# Fitting a helical minibinder to the LlaBIII specificity domain

The surface this binder covers is a stretch of aromatic and aliphatic side chains, drawn from several helices and loops and fringed with charges. It belongs to the target, a protein from Pseudomonadota containing the C-terminal specificity domain of the Type ISP restriction-modification enzyme LlaBIII. The 67-residue minibinder lays two helices against it. Plausible as they may be, all structures and binding effects here are computed, not measured.

Target: MNFDQKLWKKLKALAKDKAHGEPDEIATFDYIYGVLHCPKYRETYAEFLKSDFPRIPWPSSPEEFWSVAEKGGMLRRLHLMEADAVGDTPYPFKGAGDNAVDKPRFEKGKVFINAVQYFDNVPEVAWNFIIGGYQPAQKWLKDRKGRALSFDDVKHYQKIVKILAETDRIMRTIEMDLSGGVEASG

Starting binder: MSNEEMVAKLFDLSRKELVNEKSKLSLEEKIKIIYKAPKLIDDLLYGLADDAKEQAQKFIDELEKMQ

In silico complex, binder last:
Amino acid sequence: MNFDQKLWKKLKALAKDKAHGEPDEIATFDYIYGVLHCPKYRETYAEFLKSDFPRIPWPSSPEEFWSVAEKGGMLRRLHLMEADAVGDTPYPFKGAGDNAVDKPRFEKGKVFINAVQYFDNVPEVAWNFIIGGYQPAQKWLKDRKGRALSFDDVKHYQKIVKILAETDRIMRTIEMDLSGGVEASG
Amino acid sequence: MSNEEMVAKLFDLSRKELVNEKSKLSLEEKIKIIYKAPKLIDDLLYGLADDAKEQAQKFIDELEKMQ
């Protein structure tokens, strides 16, 4: 019981700075969410992400805490599908047809759902993005093989593409000094 | 409840449990809970599991009992 309060006070002390004050519950959650999306963390501690024994590093500095928390908050708002976080989905769906999914593929910025119909301007990083052994932009279409996409399905896929592209972009901006941080928390 | 509403609940409940001073859970146990949230969120958001709603609802129910 008292250990939880003690560790919580330690985090507040490590993160407190003049510009931001003490972290509140949202900033603390966003820090953890940012850490879990940090590429260096994910590479270093991939096996911990698969286990029930997570290792969350203490921040190396207040600057690191607030930078990571900011990125975690951007990811949180994006994954909540908040309209201003998602923004425009500039991937027009083109081609005449019945919207039936058959052998989806990627070709030069186009995600074909069948031989003739496609989402245009799709970033390759979104098509290839990997979560838990899946590529969601590919899996979503493959699961719908032999079915026709509704208008709602088209709009949803456009959001998925944007969220994947932005998730990749934001993740790549998360910087942490892991040389000593995890050792201190561990 | 829609997938979007479930995602919102997952974020809200996980955040609240993290700082719940009346919780009987240790910080380590709370972090273990928060560790689960991203997977459940991804499963709902991207349709990665057939039982995504069921698993998310179980997690929401557990968190609400702790509140």

Each design makes one replacement in the working design, the best so far, and is compared with it.

## The central contacts of both helices

Binder Phe11, in the first helix, nestles among target Phe29, Tyr33, Arg76, His79 and Leu80. How would you tag F11V: predicted better, worse or a tie? Worse, by far. No convincing complex emerges. Valine is probably too short to span a pocket that the ring fills.

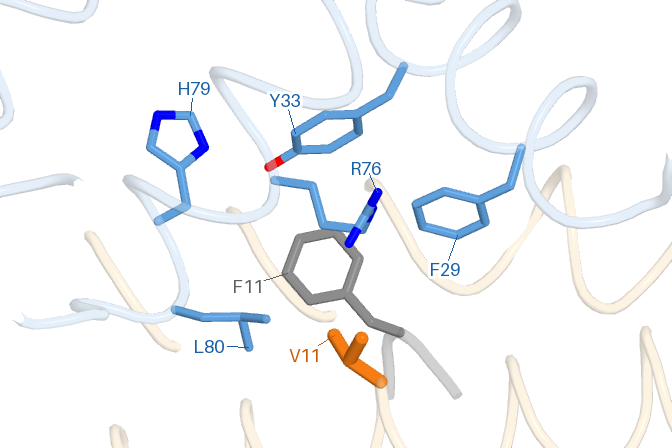
F11V, with the old side chain gray, the new one orange, and target Phe29, Tyr33, Arg76, His79 and Leu80 blue. These views use one predicted model apiece and draw its polar contacts as dashes; a bond that most other predictions lack is treated as absent in the text.

In the second helix, binder Ile34 rests on target Phe29 and Ile32. Is I34K a stronger binder? No, it is predicted to be weaker. Lysine only grazes target Ile32, Leu36 and Gly186, and binder Leu27 loses its hydrogen bond to target Asp4. A charged tip likely suits this greasy patch poorly.

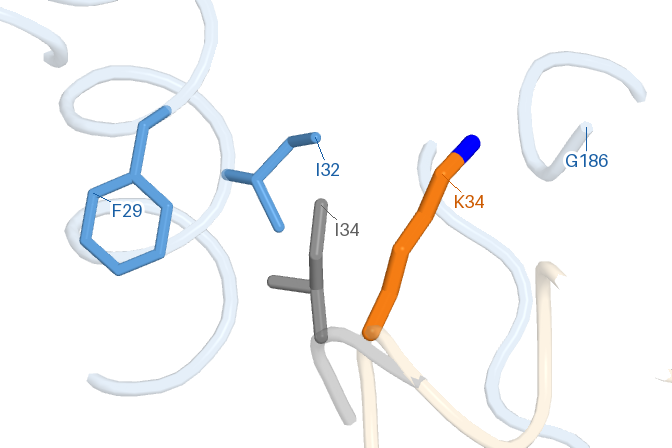
I34K with target Phe29, Ile32 and Gly186.

Binder Asp42 lies against target Ile131. Can you tell me whether binding gets worse or better with D42N? Much worse, the prediction says. The binder docks differently, with the asparagine on target Leu36. Since the side chains are nearly the same shape, the lost charge may matter.

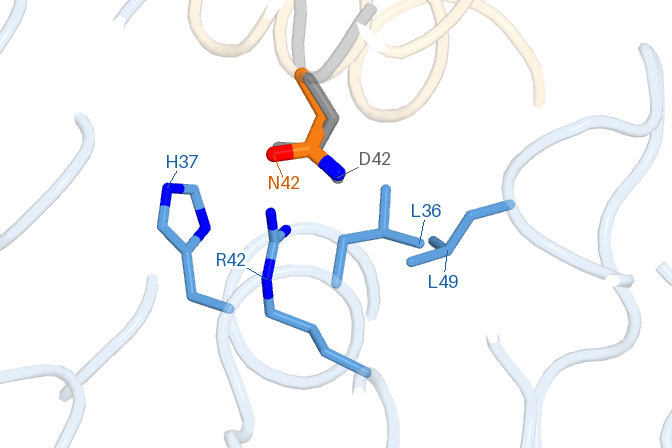
D42N, with the old binder laid onto the new pose, near target Leu36, His37, Arg42 and Leu49.

Binder Tyr46 sits among target Ile131, Pro136, Ile160, Ile163 and Leu164. Would Y46P be a step backward? Yes, predicted binding worsens sharply, and the binder has no reliable placement. Proline removes the ring and, lacking a backbone NH, may also distort the helix.

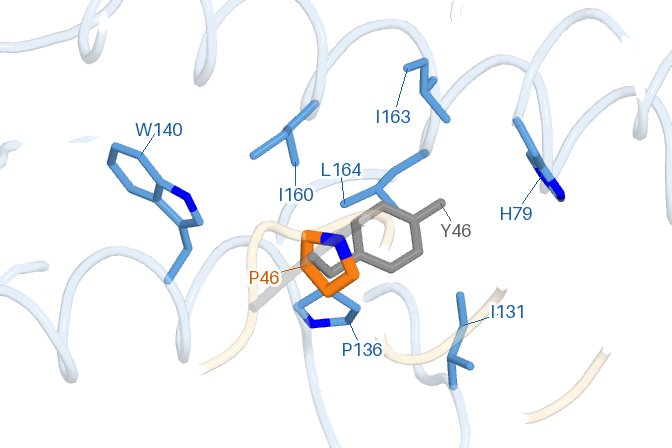
Y46P with target Ile131, Pro136, Ile160, Ile163 and Leu164.

## The face of the first helix

Binder Arg15 lies along target Glu25, Ile26 and Phe29. Where would you place R15Q: ahead, behind or level? Level, as computed. Glutamine keeps only Phe29, and binder Leu18 and Val19 lose some packing. Arginine's reach and charge seem dispensable here, so it stays without a clear advantage.

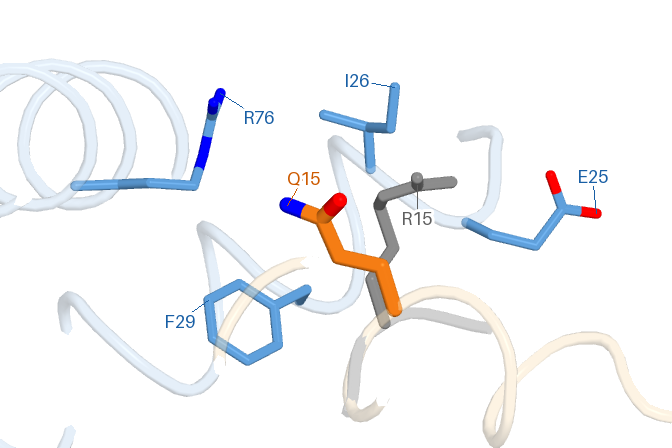
R15Q with target Glu25, Ile26 and Phe29.

Binder Val7 touches target Leu80. Does V7T bind more strongly? No, it is predicted to be far weaker. Threonine still touches Leu80, so the contacts do not explain the drop. Perhaps its hydroxyl is costly to bury where a methyl group sat.

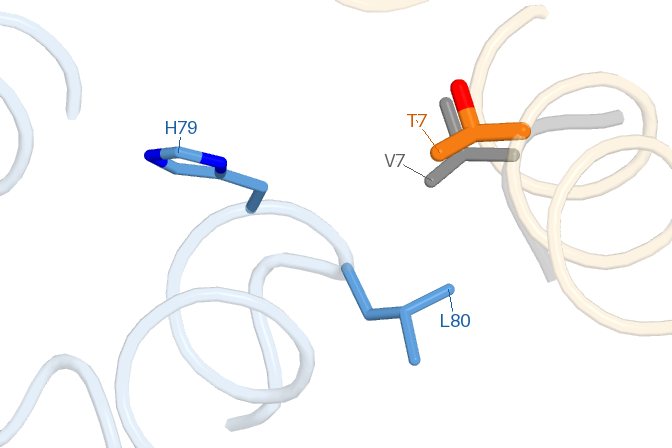
V7T with target His79 and Leu80.

## The second helix and the patch around target His79

Binder Tyr35 leans on target Leu36, Leu49, Pro54 and Ile56. Which way does binding go with Y35E? Up, most likely, going by the prediction, and this becomes the working design. Glutamate keeps all those neighbors except Leu49. The contacts offer no clear reason for the gain, though the site evidently tolerates a slimmer, charged side chain.

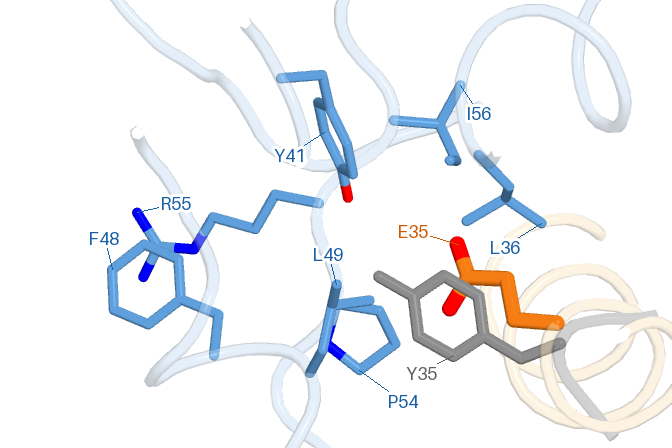
Y35E with target Leu36, Leu49, Pro54 and Ile56.

Binder Ile41 just brushes target Tyr33 and His79. Would I41L set the binder back? Yes, badly: the prediction yields no dependable complex. Such light contacts cannot account for that. Leucine branches farther from the backbone and might upset the binder's own packing.

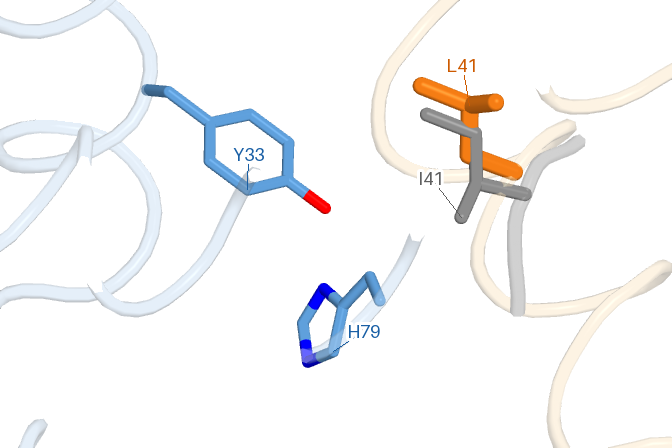
I41L, with the variant laid onto the earlier design's pose, near target Tyr33 and His79.

Back on the first helix, binder Ala8 scarcely reaches target Leu80. Is A8L a win, a loss or a tie? A large predicted loss. Leucine does settle against Leu80, so more contact is no guarantee of improvement. The extra bulk may crowd a close fit.

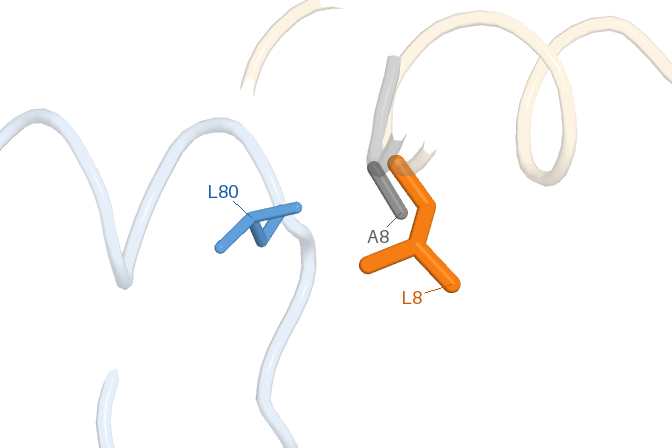
A8L with target Leu80.

Return to binder Asp42, beside target Ile131. Is D42A a stronger binder? No, it is expected to be much weaker. Alanine only skims target Tyr134, and despite small gains elsewhere, the first helix loses contacts with target Met81, His79 and Phe29. Both neutral replacements fare badly, suggesting that the carboxylate matters, although it shows no salt bridge to the target.

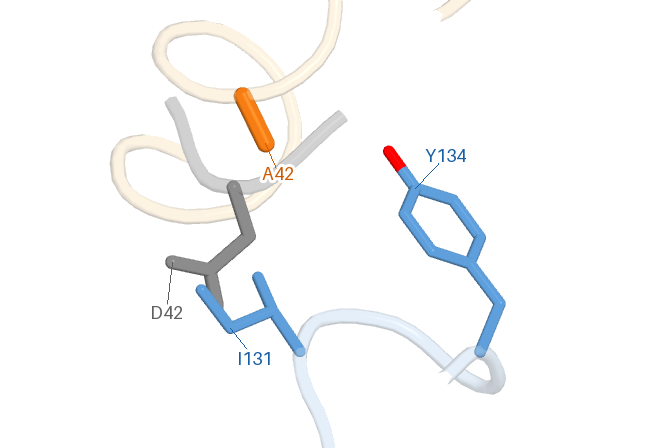
D42A with target Ile131 and Tyr134.

Binder Leu45 fits against target His79 and Met81. Can you say whether L45Y helps or hurts? It hurts greatly in the prediction, leaving no credible bound arrangement. The ring and its hydroxyl are probably too large for a space that suits leucine.

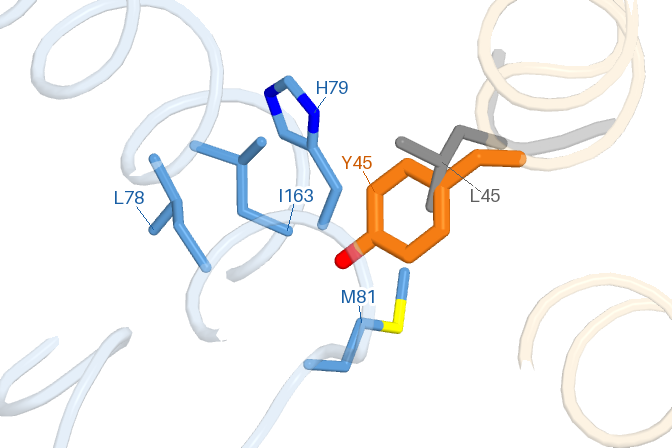
L45Y, with the variant laid onto the earlier design's pose, near target Leu78, His79, Met81 and Ile163.

Binder Pro38 meets target Tyr33 and Leu36. Would P38R be a step backward? No, a predicted step forward, and it joins Y35E in the working design. Arginine lies along target Tyr33 and His37, despite the like charge of target Arg42 nearby. Binder Lys32 gains a salt bridge to target Asp52, while Ser14 and Arg15 lose some packing. Removing a mid-helix proline may let the helix sit better, or arginine's long side chain may itself help; this design cannot separate the two.

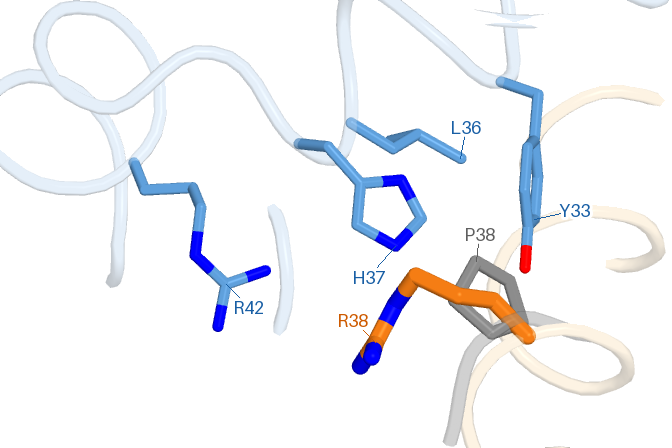
P38R with target Tyr33, Leu36, His37 and Arg42.

Consider binder Ile34 again, on target Phe29 and Ile32. Would you call I34Y better, worse or even? Far worse, as modelled. Tyrosine keeps both neighbors, adds target Tyr33 and Leu36, and hydrogen-bonds to the backbone of Phe29 and Tyr33. But binder Leu18 and Ile31 lose contacts, and the Lys32 salt bridge breaks. Taken with lysine, this suggests a site for a compact, nonpolar side chain.

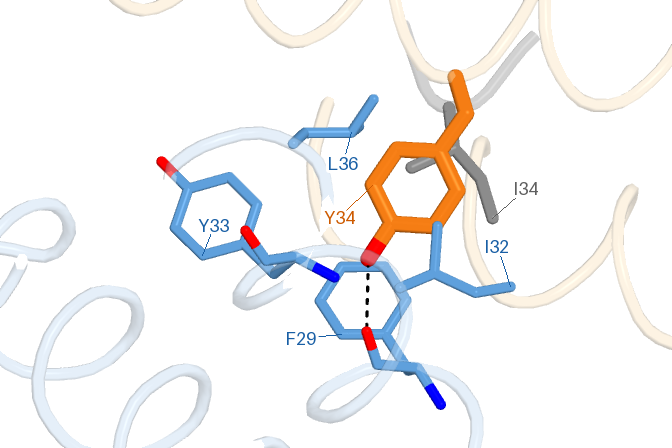
I34Y with target Phe29, Ile32, Tyr33 and Leu36.

## The ends of the second helix and its flanking loops

Binder Glu28 makes only glancing contact with target Pro54 and Ser185. Does E28M bind more tightly? No, it is predicted to bind about as well, and is not kept. Methionine spreads over target Asp52, Phe53 and Pro54, but packing on this probably exposed rim seems to earn little.

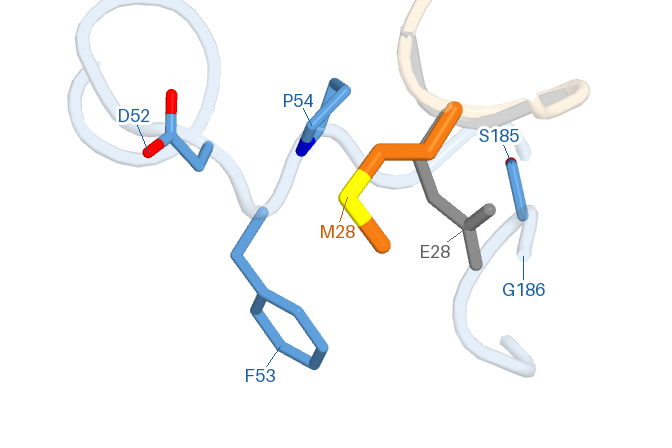
E28M with target Asp52, Phe53 and Pro54.

Just past the helix, binder Gly47 forms a backbone hydrogen bond to target Lys139. Does G47K make things worse or better? Much worse, most likely, according to the computation. The binder shifts, the new lysine finds no lasting partner, and the salt bridge from binder Arg15 to target Glu25 is lost. The turn may need backbone angles that favor glycine, and target Lys139 could repel the added charge.

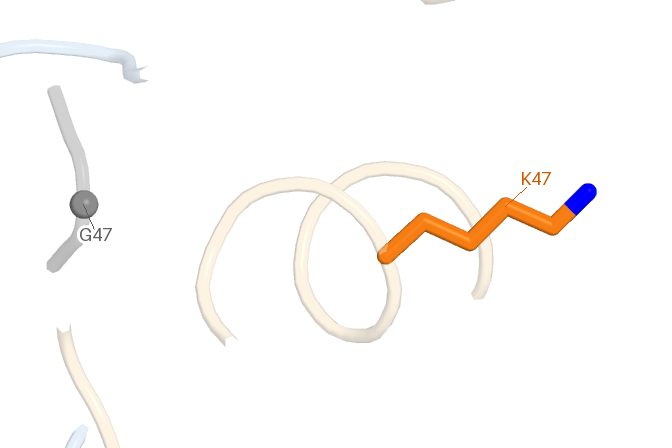
G47K, with the old binder laid onto the new pose.

Binder Ile31 rests on target Pro54 and Ile56. Would I31V lose ground? No, the prediction is more like standing still, so isoleucine remains. Valine keeps both contacts and adds target Ile32. Either branched side chain apparently covers this patch.

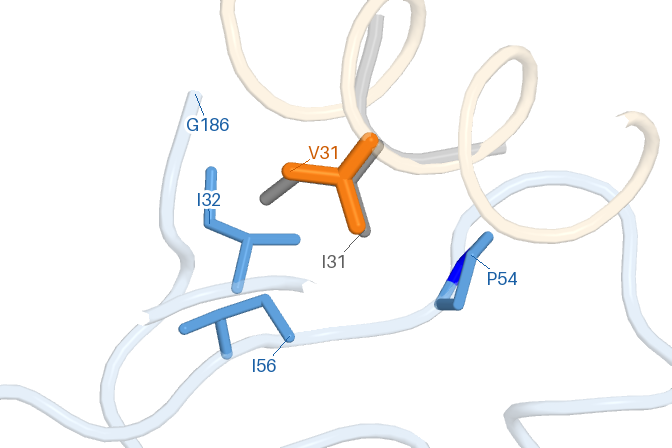
I31V with target Ile32, Pro54 and Ile56.

In the loop before the second helix, binder Leu25 hardly reaches target Asp4. What label fits L25F: better, worse or tie? A predicted tie, so it is not adopted. Phenylalanine is just as distant, probably leaving its ring little to do. The Lys32 salt bridge disappears without evident cost.

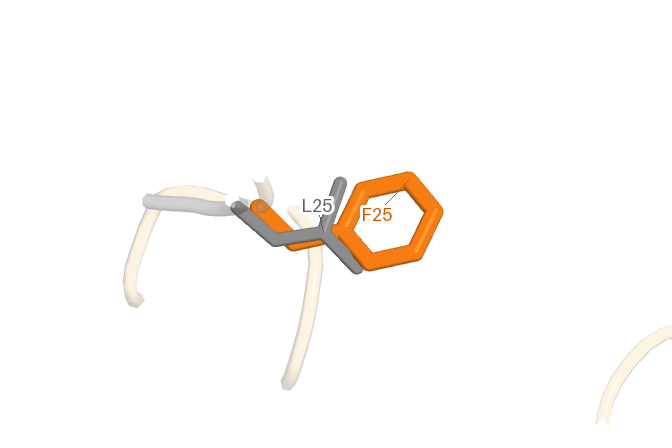
L25F in the binder's loop.

## The whole interface

The best design carries Y35E/P38R. It is predicted to bind far better than the start, with a confidently modelled interface.

Final binder: MSNEEMVAKLFDLSRKELVNEKSKLSLEEKIKIIEKARKLIDDLLYGLADDAKEQAQKFIDELEKMQ

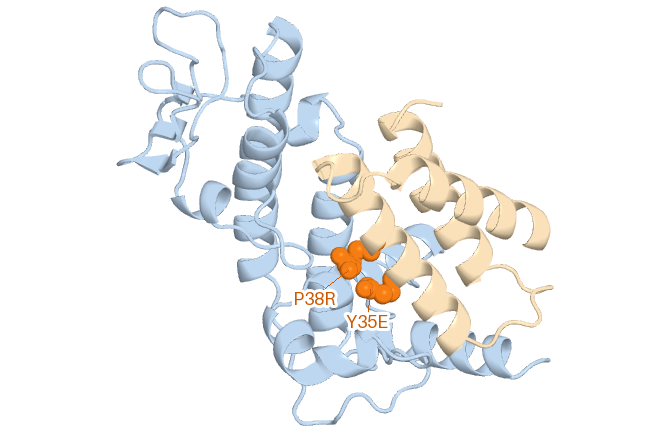
The final complex, with the target pale blue, the binder pale orange, and the changed side chains of Y35E/P38R as orange spheres.

The predictions favor a closely fitted nonpolar core. On the binder, that means a large ring at Phe11 between target Phe29 and Leu80, compact aliphatic side chains at Val7, Ile34 and Leu45, a small one at Ala8, and isoleucine at position 41. Toward the far end, they favor Asp42, Tyr46 in the pocket around target Ile131 and Ile163, and Gly47 beside target Lys139, though Tyr46 is compared only with proline.

They also prefer glutamate to tyrosine at binder position 35, even though Glu35 has no steady target contact in the final complex, and arginine to proline at 38. Positions 15, 25, 28 and 31 tolerate the alternatives tried.

The changes to avoid, on these predictions, are shrinking Phe11, putting polar groups at 7 or 34, adding bulk at 8, 34, 45 or 47, neutralizing Asp42, and placing proline in the second helix.